# Fitting a minibinder to a Cro/CI family regulator

Let's begin with a phenylalanine. It sits on a helix of our target, a Cro/CI family transcriptional regulator from Xanthomonadales, and offers its aromatic ring to a 92-residue minibinder. Every structure and binding verdict you'll meet here is predicted, and none is measured.

Here is the target: MDIHPITKAEAIAAYGGNASALARALGITPSAIYQWPEGPVAEVHALKLRFVLKPDVFGQMGQGTGSEAA

And here is our starting binder: SEFDAAKTLRNIELYVDSYRGSYGPSVLRSLKRIVRREFRKGRVKSKDDLSKVIDNIMFAYYKFLRKRGLPIPPSESYLRDKLVAEEAAAAQ

The two are predicted to dock like this:
Amino acid sequence: MDIHPITKAEAIAAYGGNASALARALGITPSAIYQWPEGPVAEVHALKLRFVLKPDVFGQMGQGTGSEAA
Amino acid sequence: SEFDAAKTLRNIELYVDSYRGSYGPSVLRSLKRIVRREFRKGRVKSKDDLSKVIDNIMFAYYKFLRKRGLPIPPSESYLRDKLVAEEAAAAQ
Repeated sequence: MDIHPITKAEAIAAYGGNASALARALGITPSAIYQWPEGPVAEVHALKLRFVLKPDVFGQMGQGTGSEAA
Repeated sequence: SEFDAAKTLRNIELYVDSYRGSYGPSVLRSLKRIVRREFRKGRVKSKDDLSKVIDNIMFAYYKFLRKRGLPIPPSESYLRDKLVAEEAAAAQ
């Protein structure tokens, strides 16, 4: 089972394009997010997105979900 | 509707298995042991608890990989600050 990296663009998109909302969720400043390179986010943030903040979006391990969100 | 620590732990362990393209089985076992240890130590009951445990997992994981000369995920400034704090505490 392969798990794709969460990119900066995907992380921001999960928050409606609102980097400030993403920053609040991660407990960092919006400035820190703006400084992230494009591409995969740091693994600590990826884990928080997958397992704390957005498990419905990023928590899939390649199996068992694809059903409509309610 | 409630935060499920046990399910989350299992899902993080499965996530570690996704690294099998980068690390051998013994490294993966060690990373899973780090995850289990940090969950136990952190007594995870909430999203805030889990966020701290994830920081601790990444810190221990980063140190483990560095010790073995293995590729290390990109670091963030707060991980750098945590390393500095640990070095200060270890010097006590």

That phenylalanine is F51, and the binder surrounds it with T8, N11, I12 and Y15 from helix 1 and L50 from helix 3. Binder I54 and M58 lie along target L47, and D55 forms a salt bridge with target K48. Nearby, binder Y15 and Y19 hydrogen-bond to target E43, while a binder loop brings E76 up to target A42.

Every swap is in the binder. We compare each variant with the best design so far, which we'll call the template.

## I12W, L14I and E76Y

After I12W, L14I and E76Y, the binder is predicted to match the template in affinity. The larger W12 keeps target F51 and reaches L47, I14 settles against target M61, and Y76 trades target A42 for E43. Binder S75 also gains hydrogen bonds to E43. But binder N11 and Y15 let go of F51, and Y15 loses target R50, so gains and losses may cancel. We keep the starting design.

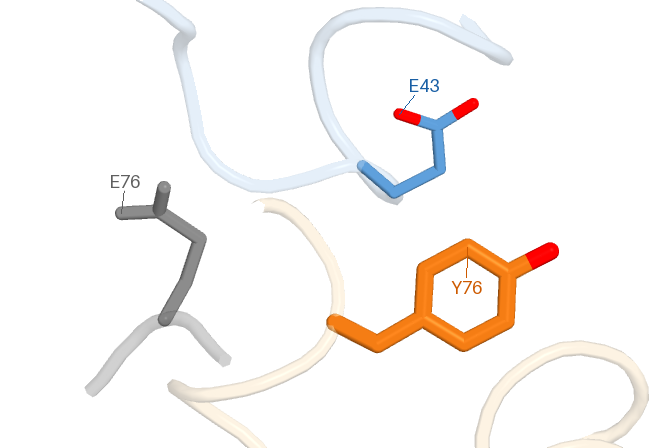
Here is E76Y near target E43, with the old binder laid onto the new pose, the old side chain gray, the new one orange and target residues blue. In every panel, a dashed line is a polar contact in that particular model; the discussion ignores those that don't recur across predictions.

## M58L and E76M

Pairing M58L with E76M is predicted to be strongly unfavorable for binding. In the template, M58 lies across target E43, V44 and L47, and E76 meets A42. The variant cannot be placed reliably. Perhaps branched leucine fits poorly where flexible methionine lies, though the loop swap could equally be responsible.

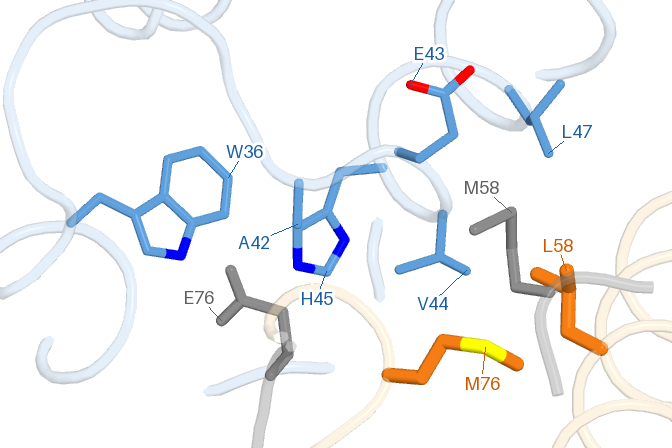
M58L and E76M appear with target W36, A42, E43, V44, H45 and L47.

## L14K and E76D

L14K with E76D likely makes the binder neither tighter nor looser. Position 14 only grazes target M61, whichever residue it holds. The shorter D76 stays beside target A42 and adds a hydrogen bond to H45, and binder Y19 moves against target E43. That looks like sensible chemistry, but the template stays.

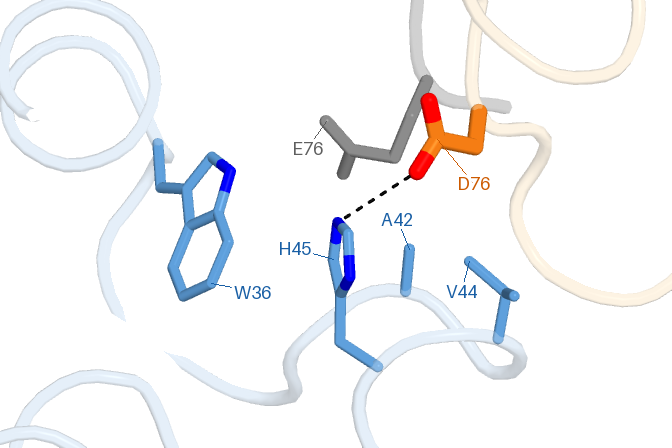
E76D is shown beside target W36, A42, V44 and H45.

## F3Y and I54R

Predicted binding with F3Y and I54R worsens sharply, and the complex becomes too uncertain to read. Binder F3 only brushes target F51 in the template, whereas I54 nestles against target L47 and K48. I would suspect the arginine, which brings positive charge to a greasy patch beside a lysine, but it isn't tested alone.

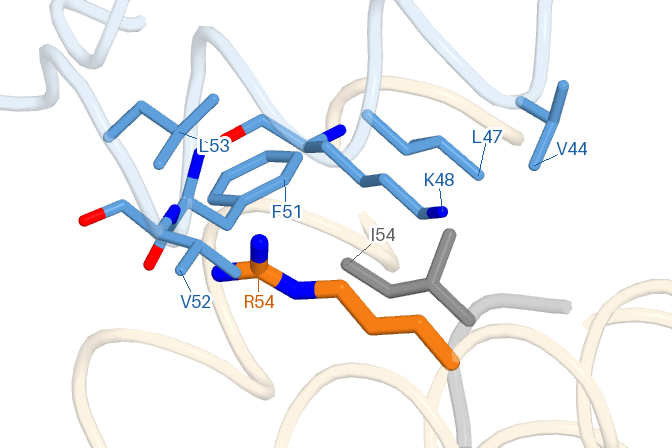
With the variant laid onto the earlier pose, I54R appears among target V44, L47, K48, F51, V52 and L53.

## S18N, S75M and E76D

With S18N, S75M and E76D, the binder likely ranks above the template. N18 keeps the serine's contact with target I3, and M75 just reaches target A42. D76 leaves A42, rests against target H45 and hydrogen-bonds to both H45 and W36, whose ring NH groups suit a carboxylate. Remember, though, that E76D brought no gain alongside L14K, so we cannot credit it alone. All three swaps enter the template.

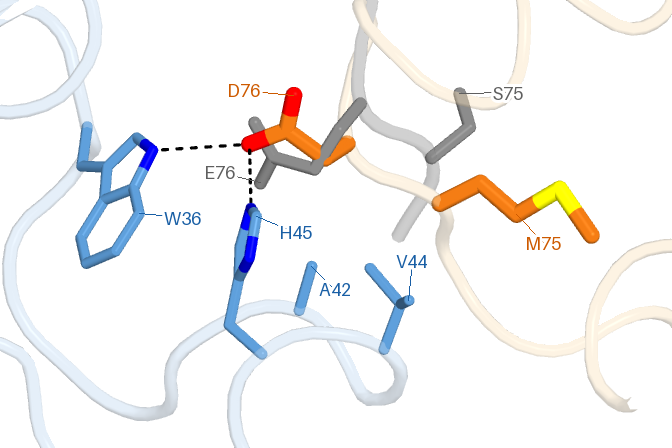
E76D and S75M are drawn with target W36, A42, V44 and H45.

## S51Q and D76F

After S51Q and D76F, the binder is expected to show a large loss in affinity. Binder S51 only skims target K48 and V52; the longer Q51 leans on K48 and hydrogen-bonds to the backbone of target A25. F76 gives up the aspartate's bonds to target W36 and H45 and finds no lasting partner. The binder repositions, and although its S22 and Y23 pick up target E43, Y15 loses its bond there, M58 slips off E43 and I54 leaves K48.

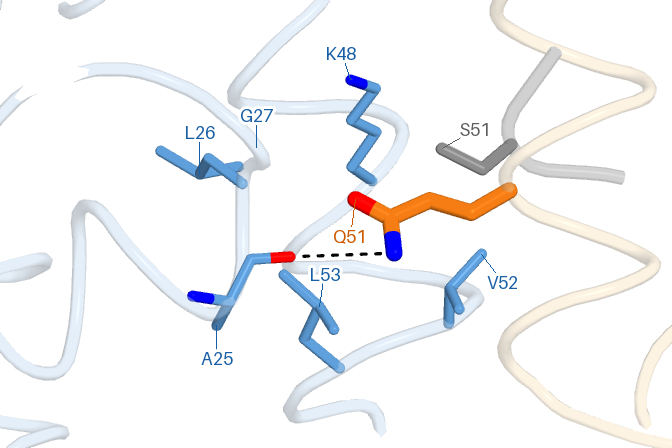
S51Q is shown with target A25, L26, G27, K48, V52 and L53.

## N18Y, R20K and D76F

The combination of N18Y, R20K and D76F is strongly unfavorable for predicted binding. Y18 moves from target I3 to M1, and K20 drops the arginine's faint contact with M1. Again F76 loses target W36 and H45. Binder Y23, L31 and M75 gain contacts with target E43, L47 and A42, respectively, but these apparently don't compensate.

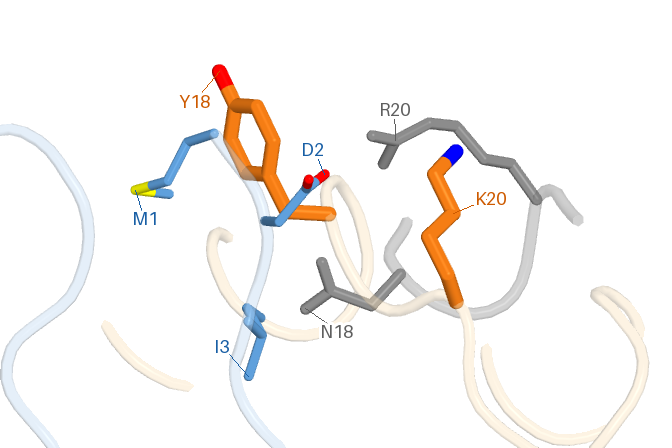
N18Y and R20K appear beside target M1, D2 and I3.

## T8K, M58I and M75F

T8K, M58I and M75F together likely make a much looser binder, with no dependable placement on the target. In the template, T8 and M75 are marginal, grazing target F51 and A42, while M58 spans target E43, V44 and L47. A second branched replacement for M58 now accompanies a large drop. That hints at a need for methionine's shape, although the other swaps cloud the matter.

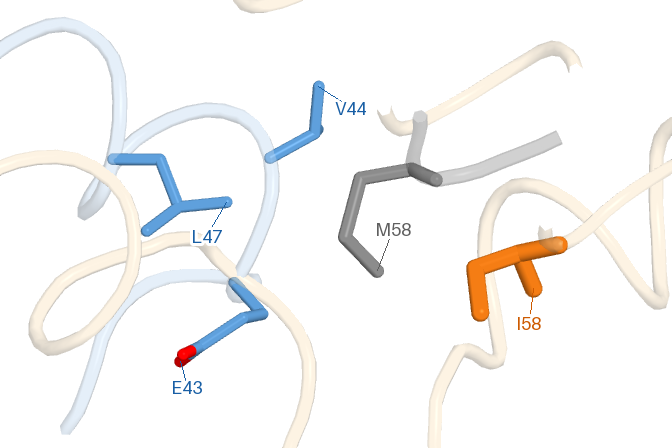
M58I is shown near target E43, V44 and L47, with the variant laid onto the earlier pose.

## N18M, S51Q and D76F

Binding with N18M, S51Q and D76F is computed to worsen greatly. M18 keeps target I3 and adds M61, and Q51 hydrogen-bonds to target K48 and the A25 backbone. Yet the binder changes position, and F76 again sits idle where aspartate held target W36 and H45. D76F is the common thread in three large losses, which makes it a strong suspect.

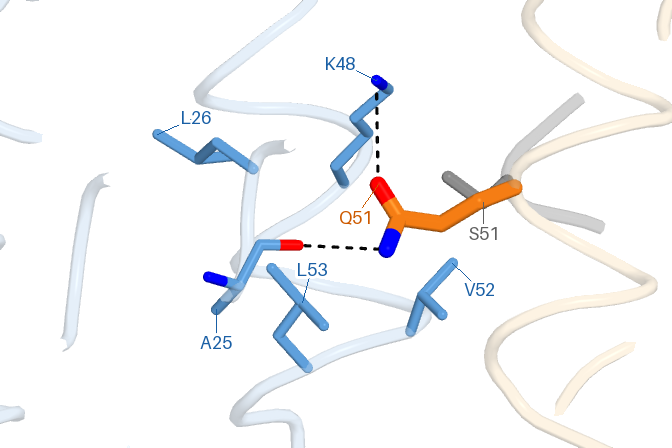
S51Q is drawn with target A25, L26, K48, V52 and L53.

## N11S and I54V

With N11S and I54V, the binder likely ranks below the template. S11 still meets target F51, and V54 still meets target L47 and K48, so the partners alone don't explain the drop. Both side chains are smaller, and they may simply fill the interface less snugly.

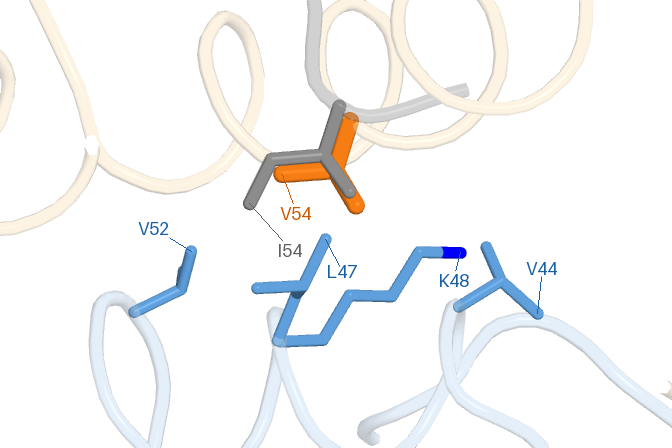
I54V appears against target V44, L47, K48 and V52.

## N11E, N18Q and I54V

After N11E, N18Q and I54V, we see a large predicted loss in affinity. E11 keeps target F51 and adds M61, Q18 keeps I3, and V54 adds V44 to L47 and K48. So more neighbors need not mean a better design. A charge between the nonpolar F51 and M61 may be costly, and valine may again underfill its place.

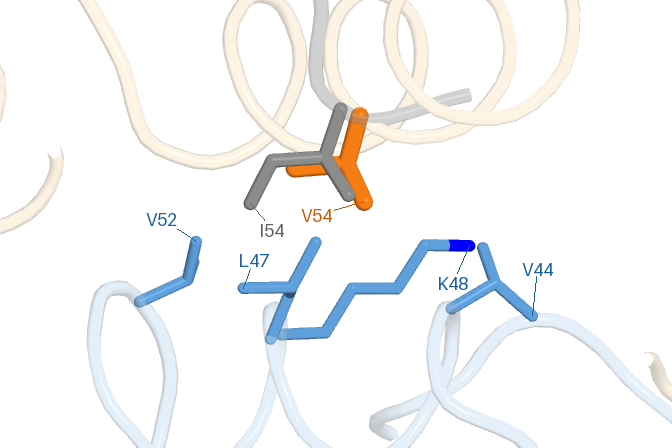
Here I54V is shown with target V44, L47, K48 and V52.

## I12F and N18Y

I12F together with N18Y is predicted to be unfavorable for binding. F12 stays on target F51, and Y18 covers target M1 as well as I3. Binder Y23 gains a hydrogen bond to target E43, and binder S51 meets target V52. But binder N11 loses F51, as it did beside W12. A big ring at 12 may displace that neighbor, though the tryptophan variant shows that this need not bring a net loss.

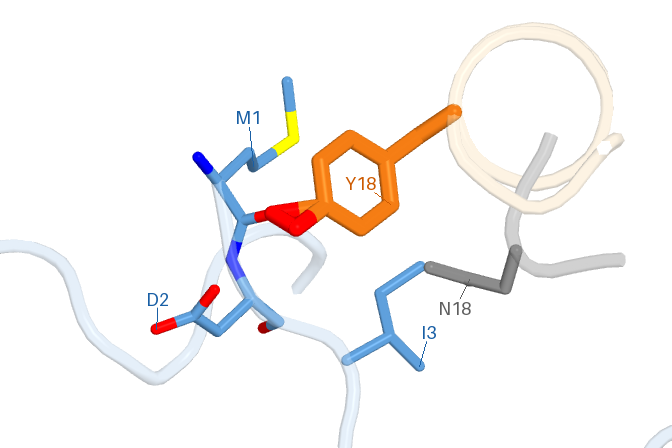
N18Y appears near target M1, D2 and I3, with the old binder laid onto the new pose.

## T8A and Y61W

T8A with Y61W likely makes a far tighter binder. Look at how little these residues touch: A8 gives up the threonine's slight contact with target F51, and W61 just grazes target L47, where tyrosine had no regular partner. The binder settles differently, and its D76 gains target V44.

Direct contacts hardly explain so large a gain. Alanine may steady helix 1, or tryptophan may improve the binder's own packing, and we can't separate the two. Both go into the template.

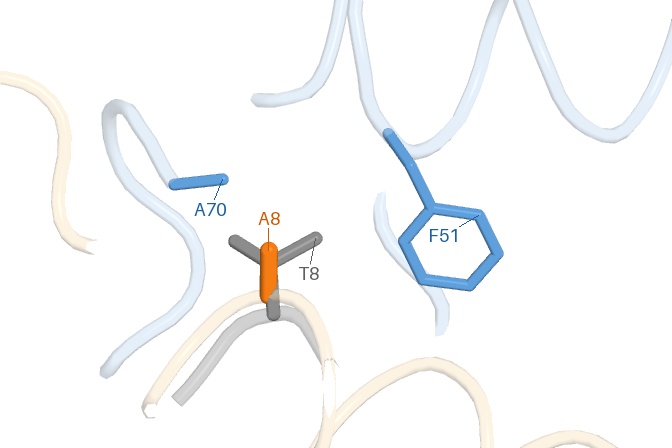
T8A is shown with target F51 and A70.

## I12Q and Y19F

Modelled binding with I12Q and Y19F worsens steeply, leaving no trustworthy arrangement of the two proteins. I12Q puts a polar amide where isoleucine meets target F51. Y19F removes the hydroxyl that bonds to target E43. Either could account for the loss.

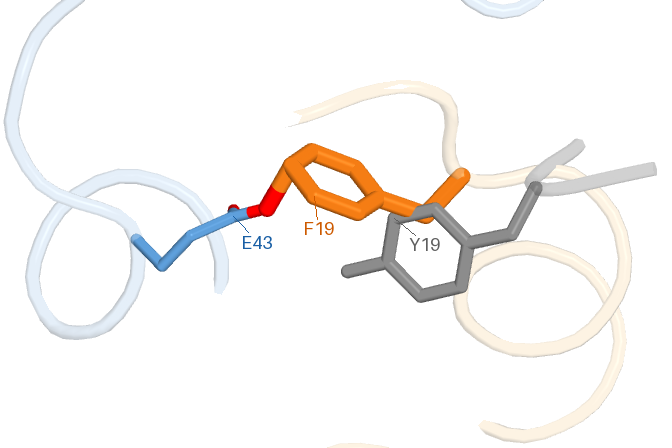
Y19F is drawn beside target E43.

## E2K and R43G

With E2K and R43G, the binder likely ranks alongside the template. Both positions lie in binder loops and stay clear of the target before and after, which probably explains the tolerance. Binder L50 does lose target F51, without an evident cost. We leave the template as it is.

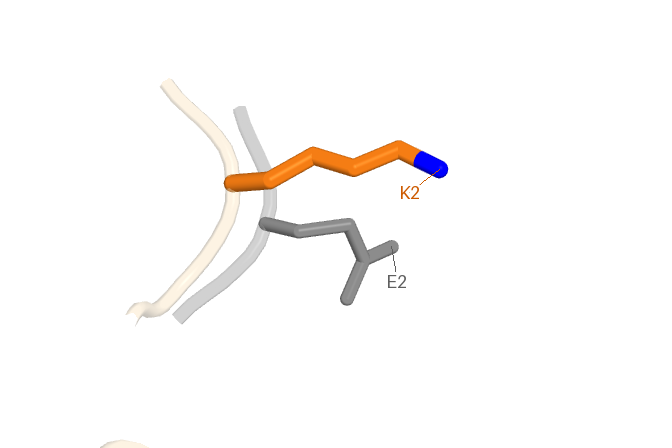
This view shows E2K, with no target residue close enough to draw.

## K7S, Y15F and K47M

After K7S, Y15F and K47M, the binder is expected to lose much of its affinity. S7 drops the lysine's light touch on target S67 and E68, and binder M47 sits more firmly on target V52. F15 keeps the ring's contacts with target I3, L47, R50 and F51, and gains a backbone hydrogen bond with Q60. What it cannot do is hydrogen-bond to target E43. That missing hydroxyl is my leading explanation, though it isn't isolated.

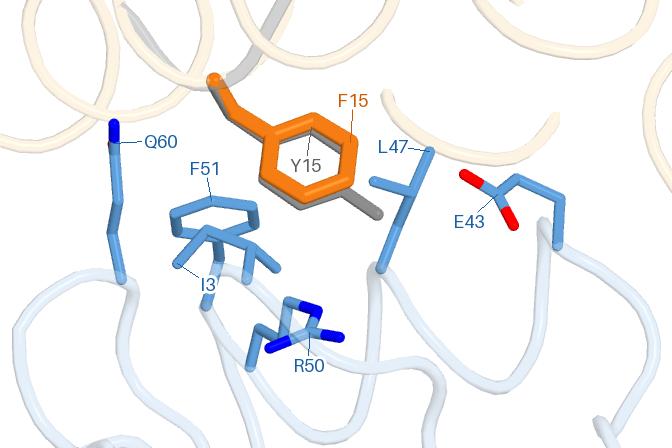
Y15F appears among target I3, E43, L47, R50, F51 and Q60.

## S30A, Y78A and K82R

The set S30A, Y78A and K82R is neutral for predicted binding. These positions, on binder helices 2 and 4, don't engage the target in either design. Y78 meets target V44 in the starting design, but that contact is already gone from the template, so the ring seems dispensable. We carry none of them forward.

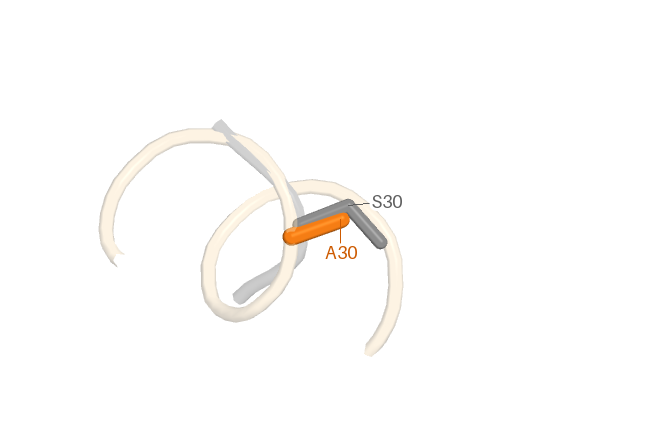
S30A is shown with no target residue near enough to draw.

## R20L and D76I

R20L and D76I likely make the binder much looser, and its position becomes unresolved. In the template, R20 only brushes target D2, while D76 rests against target V44 and H45. Isoleucine may suit that partly polar spot poorly, although losing the arginine could matter too.

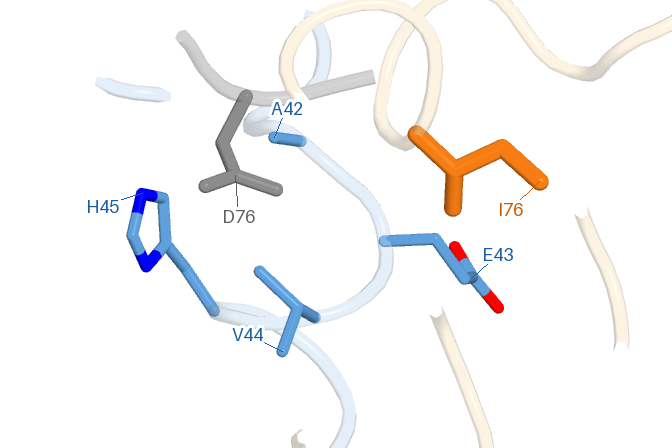
D76I is drawn near target A42, E43, V44 and H45, with the variant laid onto the earlier pose.

## K7E, N18Y and K47L

Binding with K7E, N18Y and K47L is predicted to worsen. E7 loses the lysine's glancing contact with target S67 and E68, and its negative charge may be unwelcome near E68. Y18 keeps target I3, binder L47 settles on target V52, and binder Y15 adds close contact with target E43. Every variant carrying N18Y falls behind, but always in company, and the contacts give no clear cause.

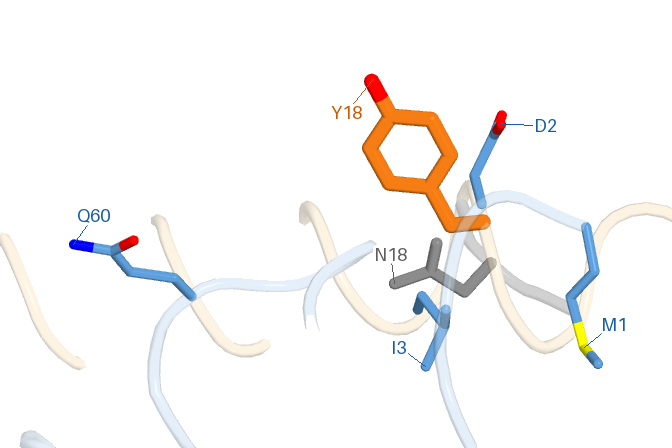
N18Y appears with target M1, D2, I3 and Q60.

## What this target wants

Our best design is the one made with T8A and Y61W, which also carries S18N, S75M and E76D. It is predicted to bind far better than the start, with a confidently modelled interface.

Its sequence is: SEFDAAKALRNIELYVDNYRGSYGPSVLRSLKRIVRREFRKGRVKSKDDLSKVIDNIMFAWYKFLRKRGLPIPPMDSYLRDKLVAEEAAAAQ

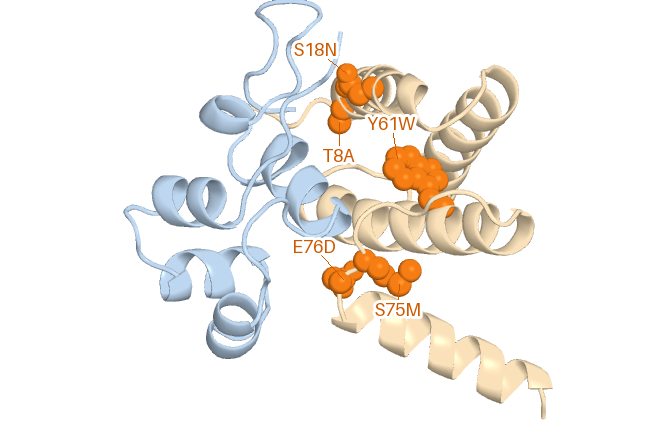
The whole final complex shows the target in pale blue, the binder in pale orange and the side chains that differ from the start as orange spheres.

So let's return to target F51 and its neighbors L47 and V44. The predictions favor a close, mostly nonpolar cover here: binder I12 and L50 on F51 with the neutral N11 beside them, I54 against L47 and K48, and flexible M58 over E43 and V44. Binder L79 also meets V44, and D55 answers the charge on target K48.

At target E43, they favor hydrogen-bond donors. Binder Y15 and Y19 supply hydroxyls, and the loop adds a contact from P73 and a backbone bond from P74. The favored design also has a modest N18 beside target I3 and a short, acidic D76 beside V44 and H45. Keep A8 and W61 as a pair, since their predicted benefit comes jointly.

As for what to avoid, the predictions disfavor variants that strip either tyrosine hydroxyl, shrink or charge position 54, branch position 58, or put glutamine at 12 or tyrosine at 18. They also disfavor phenylalanine, isoleucine or methionine at 76, although tyrosine is tolerated there in an early variant. These warnings all come from combined swaps, so treat them as inferences, and judge a new contact by how the whole design fares.